# An antibody interface on a DUF4325 domain

A protein surface that mixes hydrocarbon with charged and amide groups poses a double problem: a binder must cover the nonpolar parts while giving any polar group it buries a replacement for water. The site considered here, on a DUF4325 domain-containing protein from Pseudomonadota, is of this kind, and it spans helical, strand and loop residues. The binder is an antibody Fv. All structures are predicted, and every judgement of binding is computed from them, with nothing measured in the laboratory.

The target sequence is: MVEIVIDIAKDFSRAPAGRFVSDGPNSGERFREQFLLPALHNNQRMAINLDGTRGLGSSFLEEAFGGLNRAGFSRDILLKSLKLISRDSSLVSEIQSYWQ

The starting Fv is: VH: QVQLVESGGGVVRPGRSLRLSCAASGFPFYRFGMNWVRQAPGKGLEWVAYIRFDGSKKYYRDSVKGRFTISRDDSKNTLYLQMNSLRTEDTAVYYCARSLGDSPNVAGLLRTLDVWGLGTTVTVSS VL: DIVMTQSPLSLSVTPGEPASISCRSSQSLVNSEGNNKLDWYLQKPGHSPQLLIYLGSYRYSGVPDRFSGSGSGTEYTLKISRVEAEDVGVYYCMQSLEFPLTFGQGTKLEIK

Here is the predicted structure of the unmutated complex.
């Protein structure tokens, strides 16, 4: 299984914000739809660097990552497929808490 | 916000050259593989060429191999198509298109074309 | 090269009615991971193509849920559950399994 690296700050936005595309161009929905779902649908593991942004709000994180669960990926699959990388372990815990 | 804008099309005689440009904005261009796709008047879509995000691999349809060169300049967020020895059958609207999910660590595995430019017209006539 | 064959080549549909477009490939589009390497595009009159469906069945961002893709191997289908006026244009399938990427010949959808 090929591992890809996604750096949110470099590859998506230094200022991720909002839940839906109607909230702005750097929303959780856009990150999920254009980065996360295509890789998951293509059976790819991801290493996701969460550091380097101006901040990651809960609306962004829940829509981007909790939205994967709603798209049909189980908690077990997401834990195996997504390696979350941050100096802030509470951020990793928050994201994983959105998965059932 | 994500946008691709082609330029450099025109009317030329057979055997001449043109260089097409595709200006990219609204996404980190250096992370994505890029393609050229053409459409002859009243005809369907025809893929022309691909370049990997780092420029390390290039692929061409057989009918343009040896005549066309795809290239990229990441400092200018620009994709190019150098078209030499043009033929009347090269007459088409040329689109640039971004590969979905193609990034430094994905190597173009999807090959799906998620963002398309506006197109630029190339006419080769005697 | 993988040959993609679409049917029908032209389709006239009453608004609100369903539409179905078929695409056949000269060889299986299933890769070693089990993915269907088949995409669907729409080109509206006077516009560039736009992605609708990737990997046989996944809707791209912003595509209405009345569009669905199905199929496997060499046979694929795009369905529109209720055609709207904005759906007019030419639909193309494309195989994404290998270079050269190849398109079907297109299906023109019109409203009657």
């Amino acid at each position: 299984m090929v591992e890809i690296v996604i750096d949110i700050a470099k590859d998506f936005s230094r200022a991720p914000a909002g839940r839906f595309v109607s909230d702005g161009p750097n929303s959780g929905e856009r990150f999920r739809e254009q980065f996360l779902l295509p890789a998951l649908h293509n059976n790819q593991r991801m290493a996701i660097n969460l550091d380097g942004t101006r901040g990651l709000g809960s609306s962004f994180l829940e829509e981007a990552f909790g939205g994967l669960n709603r798209a049909g990926f189980s908690r077990d699959i997401l834990l195996k497929s997504l390696k979350l990388i941050s100096r802030d372990s509470s951020l990793v815990s928050e994201i994983q808490s959105y998965w059932q | 916000q994500v946008q691709l804008v082609e330029s450099g099309g025109g009317v030329v005689r057979p055997g001449r050259s043109l260089r097409l440009s595709c200006a990219a904005s609204g996404f980190p261009f250096y992370r994505f593989g890029m393609n050229w796709v053409r459409q002859a008047p009243g005809k369907g879509l025809e893929w022309v060429a691909y370049i990997r995000f780092d420029g390390s691999k290039k692929y061409y349809r057989d009918s343009v191999k040896g005549r066309f060169t795809i290239s990229r300049d990441d400092s200018k967020n620009t994709l190019y198509l150098q078209m030499n020895s043009l033929r009347t059958e090269d007459t088409a609207v040329y689109y640039c298109a971004r590969s979905l999910g193609d990034s430094p660590n994905v190597a173009g595995l999807l090959r799906t074309l998620d963002v398309w430019g506006l197109g630029t017209t190339v006419t080769v006539s005697s | 090269d993988i040959v993609m064959t679409q049917s029908p080549l032209s389709l006239s549909v009453t608004p609100g009615e369903p539409a179905s477009i078929s695409c056949r490939s000269s060889q299986s589009l299933v890769n070693s991971e089990g993915n269907n390497k088949l995409d669907w595009y729409l080109q509206k009159p006077g516009h560039s193509p736009q992605l609708l469906i990737y990997l046989g069945s996944y809707r791209y961002s912003g595509v209405p849920d009345r569009f669905s893709g199905s199929g496997s191997g060499t046979e694929y289908t795009l369905k529109i559950s209720r055609v709207e006026a904005e759906d007019v244009g030419v639909y193309y399938c494309m195989q994404s399994l290998e270079f050269p990427l190849t398109f079907g010949q297109g299906t023109k959808l019109e409203i009657k």

Residues are numbered sequentially along each chain, without an antibody numbering scheme. Each mutant is compared with the parent sequence, meaning the best design up to that point.

## The light-chain side of the interface

The first mutant changes light-chain Ser61 to Arg in CDR-L2, where the serine rests against target Glu33. It is a far poorer predicted binder, and no reliable model of its complex emerges. Although arginine could in principle pair with the glutamate, its long side chain may not fit where a serine sits.

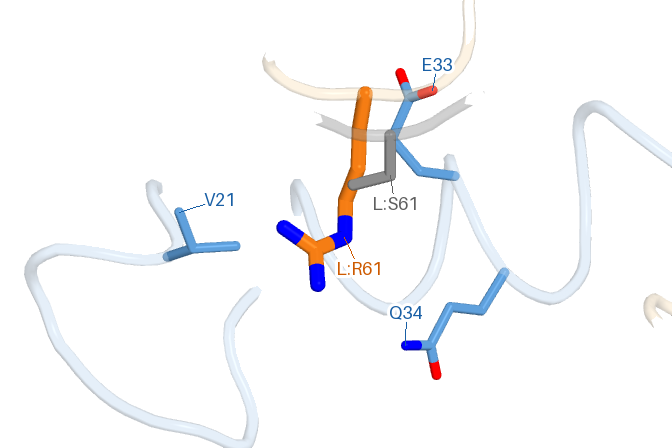
Light-chain Ser61 to Arg beside target Glu33 and Gln34, with the old side chain in gray, the new one in orange and target residues in blue. Each close-up shows one of several predicted models, with close polar atoms joined by dashes; only those that persist from model to model count as bonds in the text.

Light-chain Leu55, in the same loop, lies against target His41 and Asn42. Changing Leu55 to Phe gives a much poorer predicted binder, whose position on the target is uncertain. Both residues are hydrophobic, so the likely difficulty is shape, with a broad, rigid ring replacing a compact branched group.

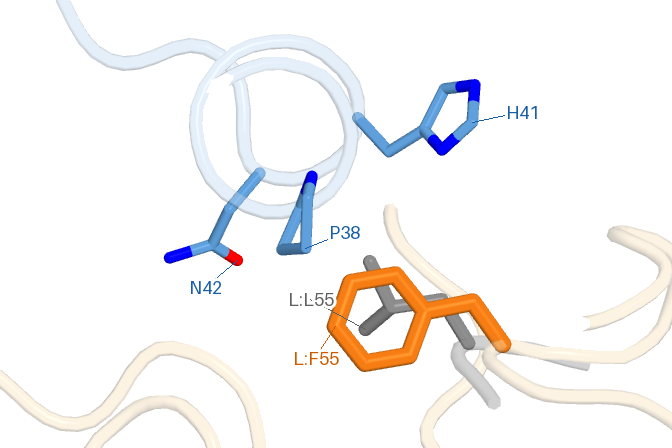
Light-chain Leu55 to Phe, with target Pro38, His41 and Asn42.

A double mutant combines heavy-chain Asn105 to Leu with light-chain Asn35 to Thr. The heavy-chain asparagine only grazes target Val2 and Glu3, while the light-chain one hydrogen-bonds to target Asn42 and Asn43. The pair makes a poorer predicted binder with no dependable bound structure. Threonine may be too short to preserve those bonds, but the two effects cannot be separated.

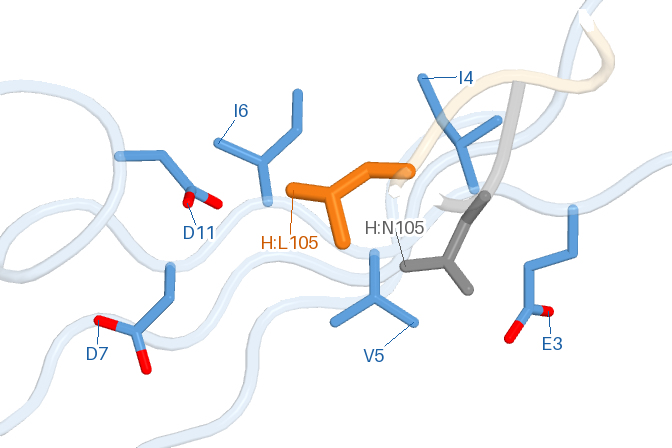
Heavy-chain Asn105 to Leu near target Glu3, Ile4 and Val5.

Within CDR-L1, light-chain Glu33 to Leu is paired with light-chain Asn35 to Gln. The glutamate makes marginal contact with target Asn43, one of the two hydrogen-bond partners of Asn35. This mutant is a far poorer predicted binder and cannot be placed with confidence. Glutamine keeps the amide but carries it one carbon further out, which could spoil the bonding geometry, though either substitution may contribute.

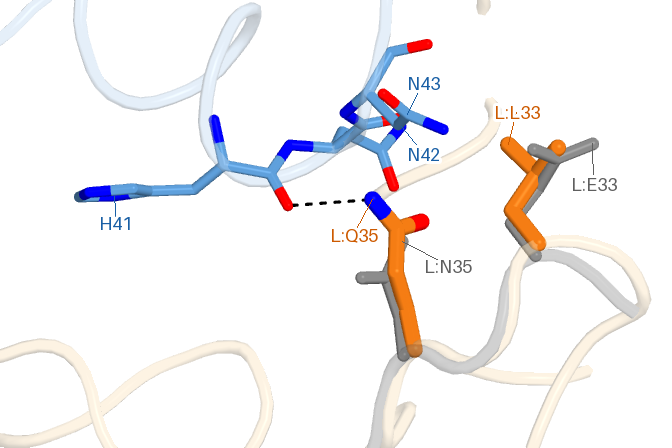
Light-chain Asn35 to Gln and Glu33 to Leu, with target His41, Asn42 and Asn43.

Two light-chain tyrosines meet target His41: Tyr58 lies against it, and the framework residue Tyr54 both touches and hydrogen-bonds to it while also contacting target Pro38. When Tyr54 to Met and Tyr58 to Ile are introduced together, a much poorer predicted binder results. Its contacts are unresolved, but neither replacement offers the flat ring that plausibly suits a histidine.

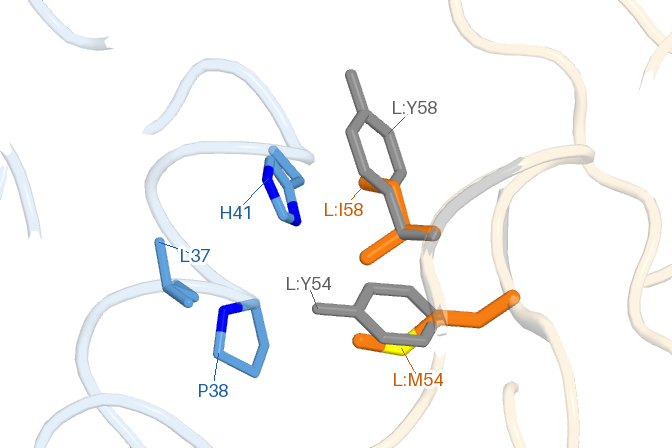
Light-chain Tyr54 to Met and Tyr58 to Ile, overlaid on the parent complex near target Leu37, Pro38 and His41.

Light-chain Glu33 to Leu is next made alone, removing the carboxylate that brushes target Asn43. The mutant is a poorer predicted binder, without a trustworthy pose. So faint a contact does not explain the loss, although leucine may be ill suited to a polar edge. The larger loss in the earlier double mutant suggests that light-chain Asn35 to Gln adds a penalty of its own.

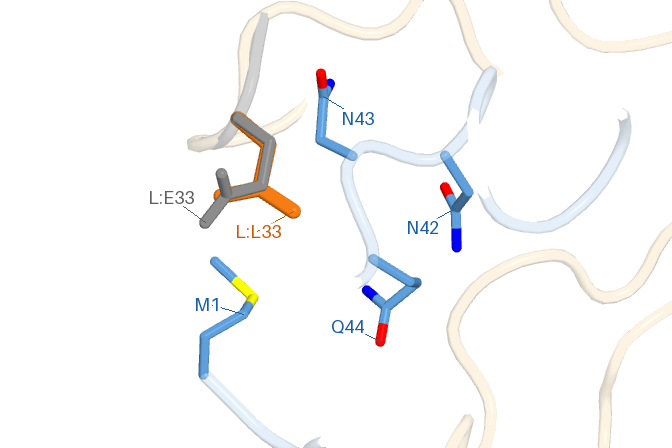
Light-chain Glu33 to Leu beside target Asn42, Asn43 and Gln44.

## CDR-H3 and the face of the target helix

Heavy-chain Asn105 to Asp alters the charge of a CDR-H3 residue that skims target Val2 and Glu3, while hardly altering its shape. This yields a poorer predicted binder whose bound arrangement is unclear. Repulsion between the new carboxylate and target Glu3 is a reasonable inference.

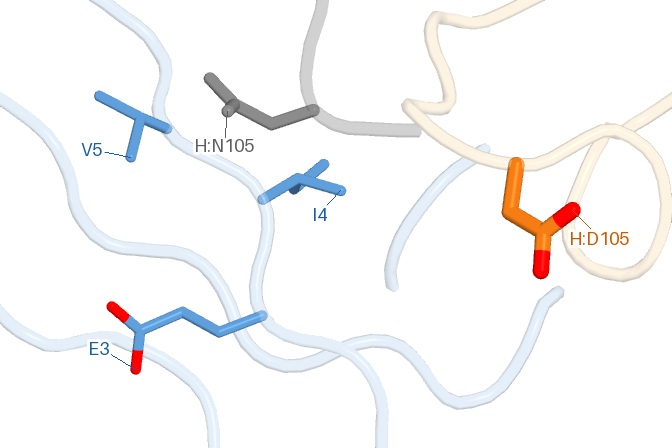
Heavy-chain Asn105 to Asp, superimposed on the parent complex with target Glu3, Ile4 and Val5.

At the base of CDR-H3, heavy-chain Arg98 just reaches target Gln34. With Arg98 to Ser, the Fv is a poorer predicted binder and has no well-defined placement. The slight contact offers little explanation. An arginine here often supports the loop in antibodies, so the effect may be indirect.

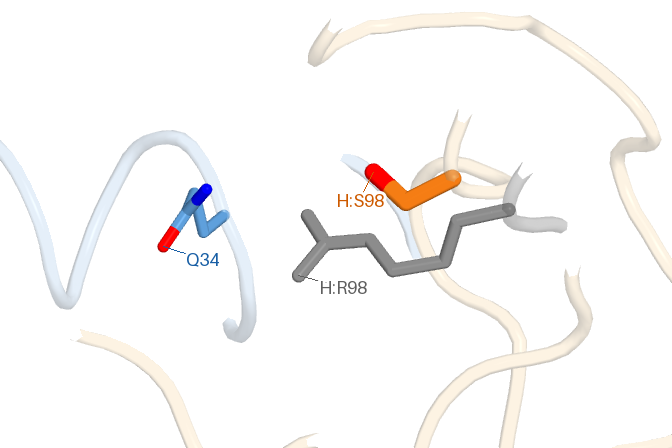
Heavy-chain Arg98 to Ser near target Gln34.

Another mutant joins heavy-chain Asn105 to Tyr with light-chain Tyr54 to Phe. The first enlarges the residue next to target Val2 and Glu3, and the second removes the hydroxyl from the tyrosine that touches target Pro38 and bonds to His41. Together they give a far poorer predicted binder, with no reliable contacts to inspect. The missing hydrogen bond and the added bulk are both possible causes.

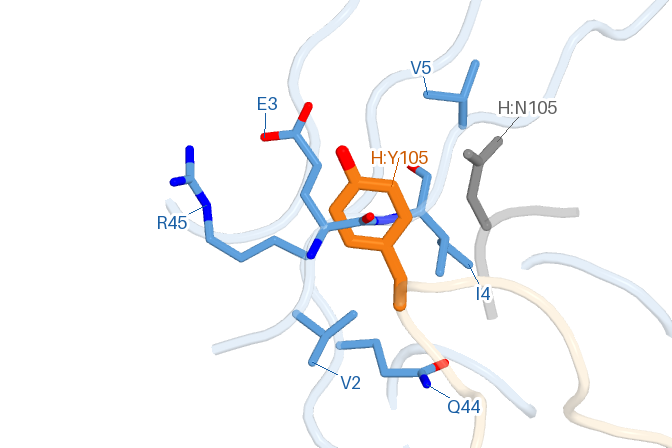
Heavy-chain Asn105 to Tyr, overlaid on the parent complex near target Val2, Glu3, Ile4 and Gln44.

Heavy-chain Gly101 has no side chain and no persistent contact with the target. The Gly101 to Leu mutant is a better predicted binder and becomes the parent sequence. The leucine settles against target Ile4, Pro38, Ala39 and Asn42, spanning strand and helix. It probably helps by covering largely nonpolar surface that glycine leaves unused.

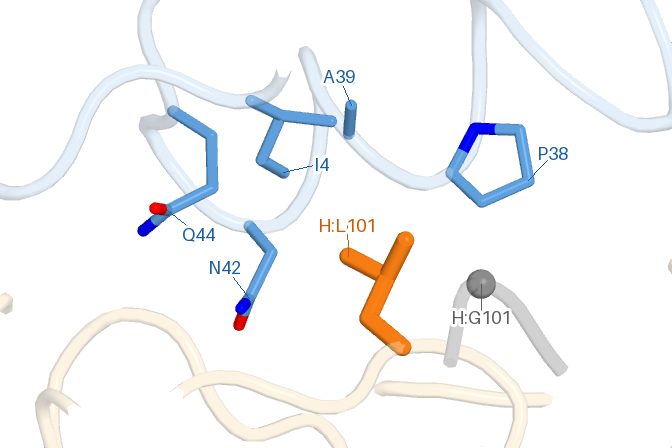
Heavy-chain Gly101 to Leu among target Ile4, Pro38, Ala39 and Asn42.

On this background, light-chain Tyr58 to Ala reduces a side chain lying against target His41 to a methyl group. The result is a much poorer predicted binder, for which no convincing complex is modelled. Because the substitution stands alone, it points to the tyrosine's cover of the histidine as an important contribution.

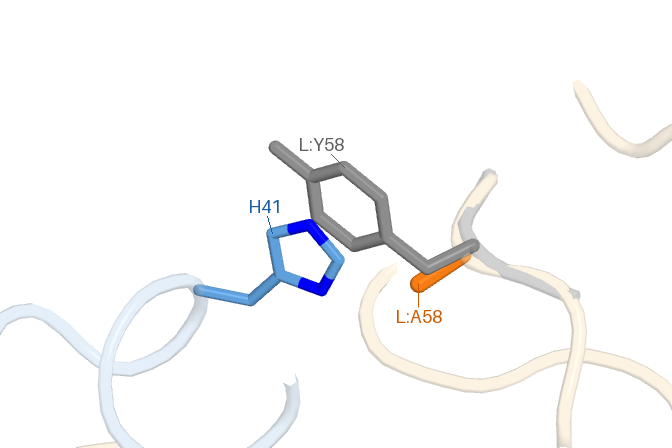
Light-chain Tyr58 to Ala, placed on the parent complex beside target His41.

Two CDR-H3 substitutions then come together, heavy-chain Leu100 to Phe and Gly108 to Asn. The leucine contacts target Pro38, and the glycine lightly brushes target Asn42 and Gln44. This mutant is a far better predicted binder, and both substitutions pass into the parent sequence.

Phe100 covers target Phe35, Pro38 and Ala39. Asn108 bonds through its backbone to target Asn42 and Gln44, and also hydrogen-bonds to the backbone of Asn42. Elsewhere, heavy-chain Leu101 gains target Phe35, while heavy-chain Ser103 bonds to the backbone of target Glu3 and heavy-chain Val106 rests against that residue. Packing is lost between heavy-chain Arg31, Leu101 and Asn105 and target Asp11, Ala39 and Val2, respectively. The loop appears to reseat with broader nonpolar cover and added polar anchoring, but neither substitution can be credited alone.

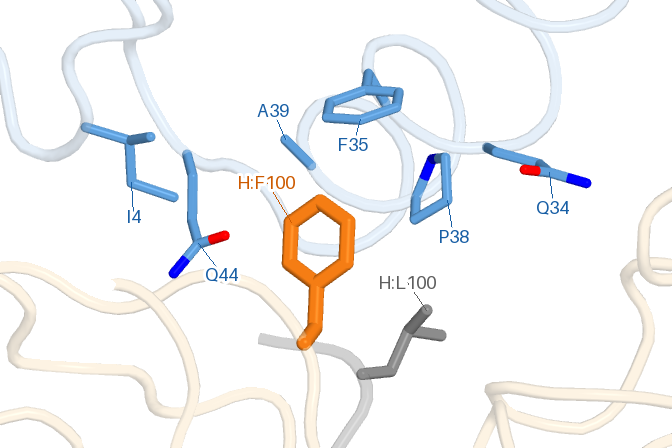
Heavy-chain Leu100 to Phe, with target Phe35, Pro38 and Ala39.

Light-chain Tyr54 to His puts a smaller, more polar ring in place of the one that touches target Pro38 and hydrogen-bonds to His41. A far poorer predicted binder follows, with its orientation on the target unsettled. Histidine probably cannot match tyrosine's reach. All the mutants altered here fare badly, consistent with a need for both ring and hydroxyl, although only this one isolates the position.

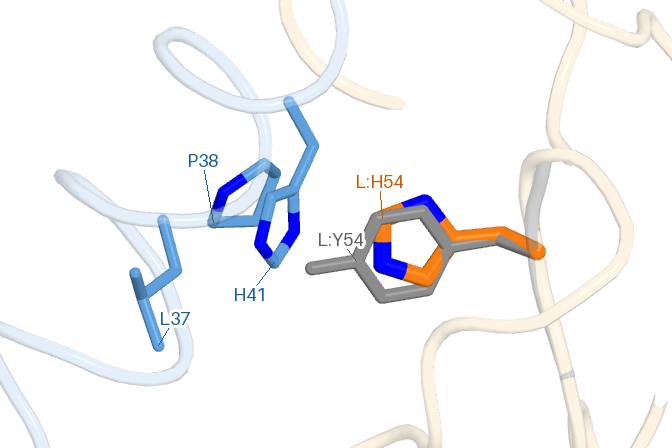
Light-chain Tyr54 to His, superimposed on the parent complex with target Leu37, Pro38 and His41.

Heavy-chain Asp114, near the end of CDR-H3, makes no consistent contact with the target. Changing Asp114 to Phe produces a better predicted binder, which is carried forward as the parent sequence. The new ring reaches target Pro38, while a backbone hydrogen bond from light-chain Glu33 to target Asn43 disappears. Fuller enclosure of the nonpolar proline ring presumably outweighs that loss.

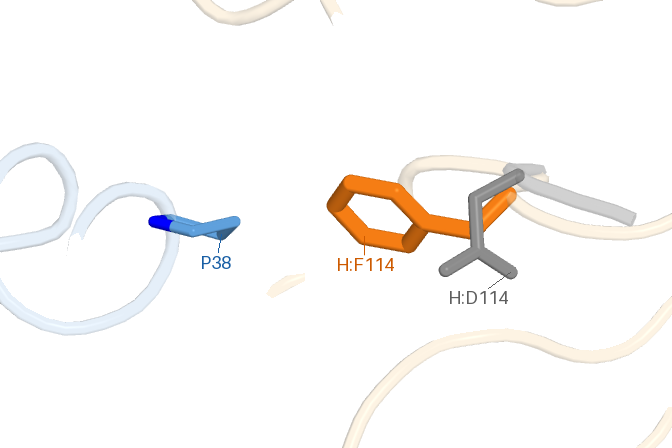
Heavy-chain Asp114 to Phe beside target Pro38.

## The end of the helix and the rim of the site

Heavy-chain Leu110 to Thr places a short polar side chain where leucine lies across target Pro38 and Asn42. The mutant is a poorer predicted binder. Threonine hydrogen-bonds to Asn42 but gives up the packing. Heavy-chain Leu101, Val106 and Asn108 also lose contacts with target Ile4, Glu3 and Gln44, respectively, although heavy-chain Asn105 regains target Val2. The new bond seems insufficient to repay the lost nonpolar cover and the disturbance to the loop.

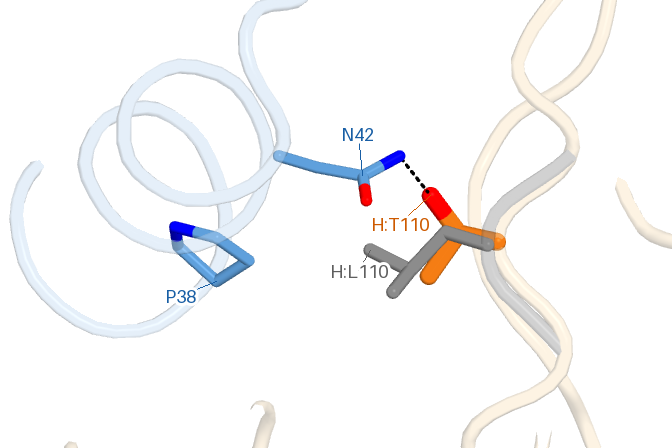
Heavy-chain Leu110 to Thr, with target Pro38 and Asn42.

Light-chain Tyr58 to Phe removes only the hydroxyl from a ring resting on target His41. Predicted binding is essentially unchanged, and the parent sequence is retained. Phenylalanine keeps the histidine contact. Set beside the alanine mutant, this suggests that the ring does the work at this position and the hydroxyl is dispensable.

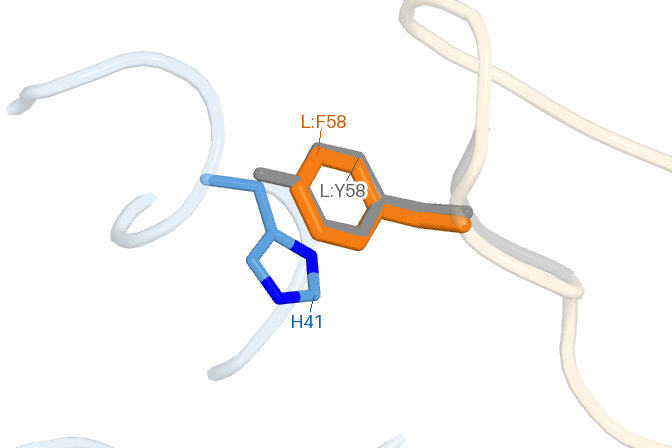
Light-chain Tyr58 to Phe next to target His41.

Further along CDR-L2, light-chain Tyr60 leans on target Gln34. The Tyr60 to Arg mutant is neither a better nor a poorer predicted binder, and it is not adopted. Arginine finds no lasting partner, but heavy-chain Tyr30 gains a hydrogen bond to target Asp11 and light-chain Ser61 touches target Glu33. Either the tyrosine's contact matters little or these gains offset its loss.

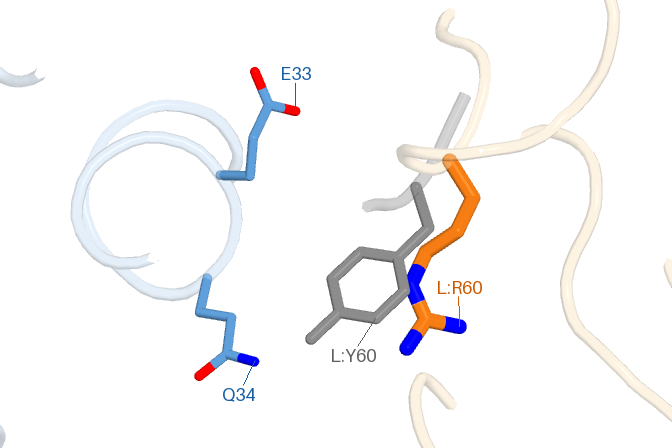
Light-chain Tyr60 to Arg near target Glu33 and Gln34.

Heavy-chain Pro28 to Glu, in CDR-H1, is combined with heavy-chain Asn105 to Arg. In the parent sequence, the proline contacts target Asp11 and the asparagine contacts target Glu3. The mutant is a comparable predicted binder, so the parent sequence stands. Glu28 now touches target Lys10, Arg105 bonds to the backbone of target Val2, and light-chain Ser61 bonds to target Glu33. Heavy-chain Leu101 and Val106, however, both leave target Ile4, so polar gains may be cancelled by nonpolar losses.

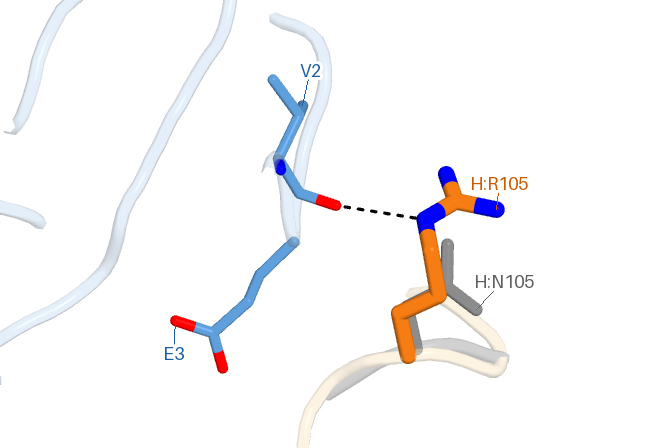
Heavy-chain Asn105 to Arg, with target Val2 and Glu3.

## The interface as a whole

The best design of the series carries heavy-chain Leu100 to Phe, Gly101 to Leu, Gly108 to Asn and Asp114 to Phe, all in CDR-H3. It is a far better predicted binder than the starting Fv, and its interface is modelled with confidence.

Its sequence is: VH: QVQLVESGGGVVRPGRSLRLSCAASGFPFYRFGMNWVRQAPGKGLEWVAYIRFDGSKKYYRDSVKGRFTISRDDSKNTLYLQMNSLRTEDTAVYYCARSFLDSPNVANLLRTLFVWGLGTTVTVSS VL: DIVMTQSPLSLSVTPGEPASISCRSSQSLVNSEGNNKLDWYLQKPGHSPQLLIYLGSYRYSGVPDRFSGSGSGTEYTLKISRVEAEDVGVYYCMQSLEFPLTFGQGTKLEIK

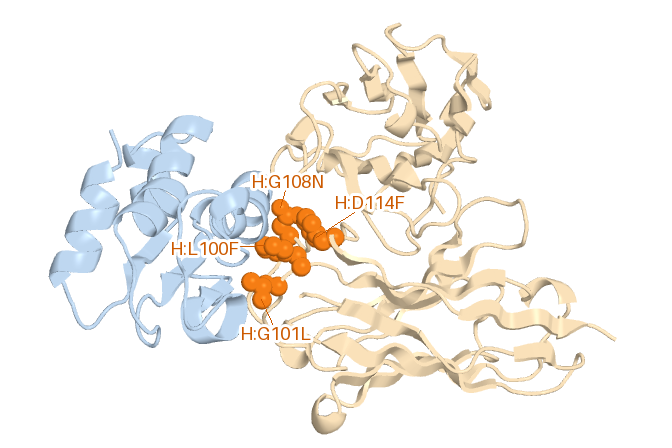
The whole final complex, with the target in pale blue, the binder in pale orange and side chains that differ from the start as orange spheres.

The predictions favor substantial hydrophobic side chains over the patch formed by target Ile4, Ile6, Phe35, Pro38 and Ala39. Heavy-chain Phe100, Leu110 and Phe114 gather around the proline, while heavy-chain Leu101 and Val106 extend the cover to the strand. Polar groups suit the borders, where heavy-chain Arg31, Ser103 and Asn108 bond to the target backbone and Arg31 also forms a salt bridge with target Asp11.

Around target His41 and Asn42, the preferred light-chain residues are tyrosine at 54, leucine at 55, asparagine at 35, and either tyrosine or phenylalanine at 58. The rim allows some variation, with arginine tolerated at light-chain 60, and glutamate and arginine tolerated together at heavy-chain 28 and 105. A faint contact does not make a position free to change, however, as light-chain Glu33 and heavy-chain Arg98 show.

The predictions disfavor phenylalanine at light-chain 55, arginine at light-chain 61 and aspartate at heavy-chain 105. They also weigh against removing the rings beside target His41, and against trading nonpolar cover of target Pro38 for a hydrogen bond.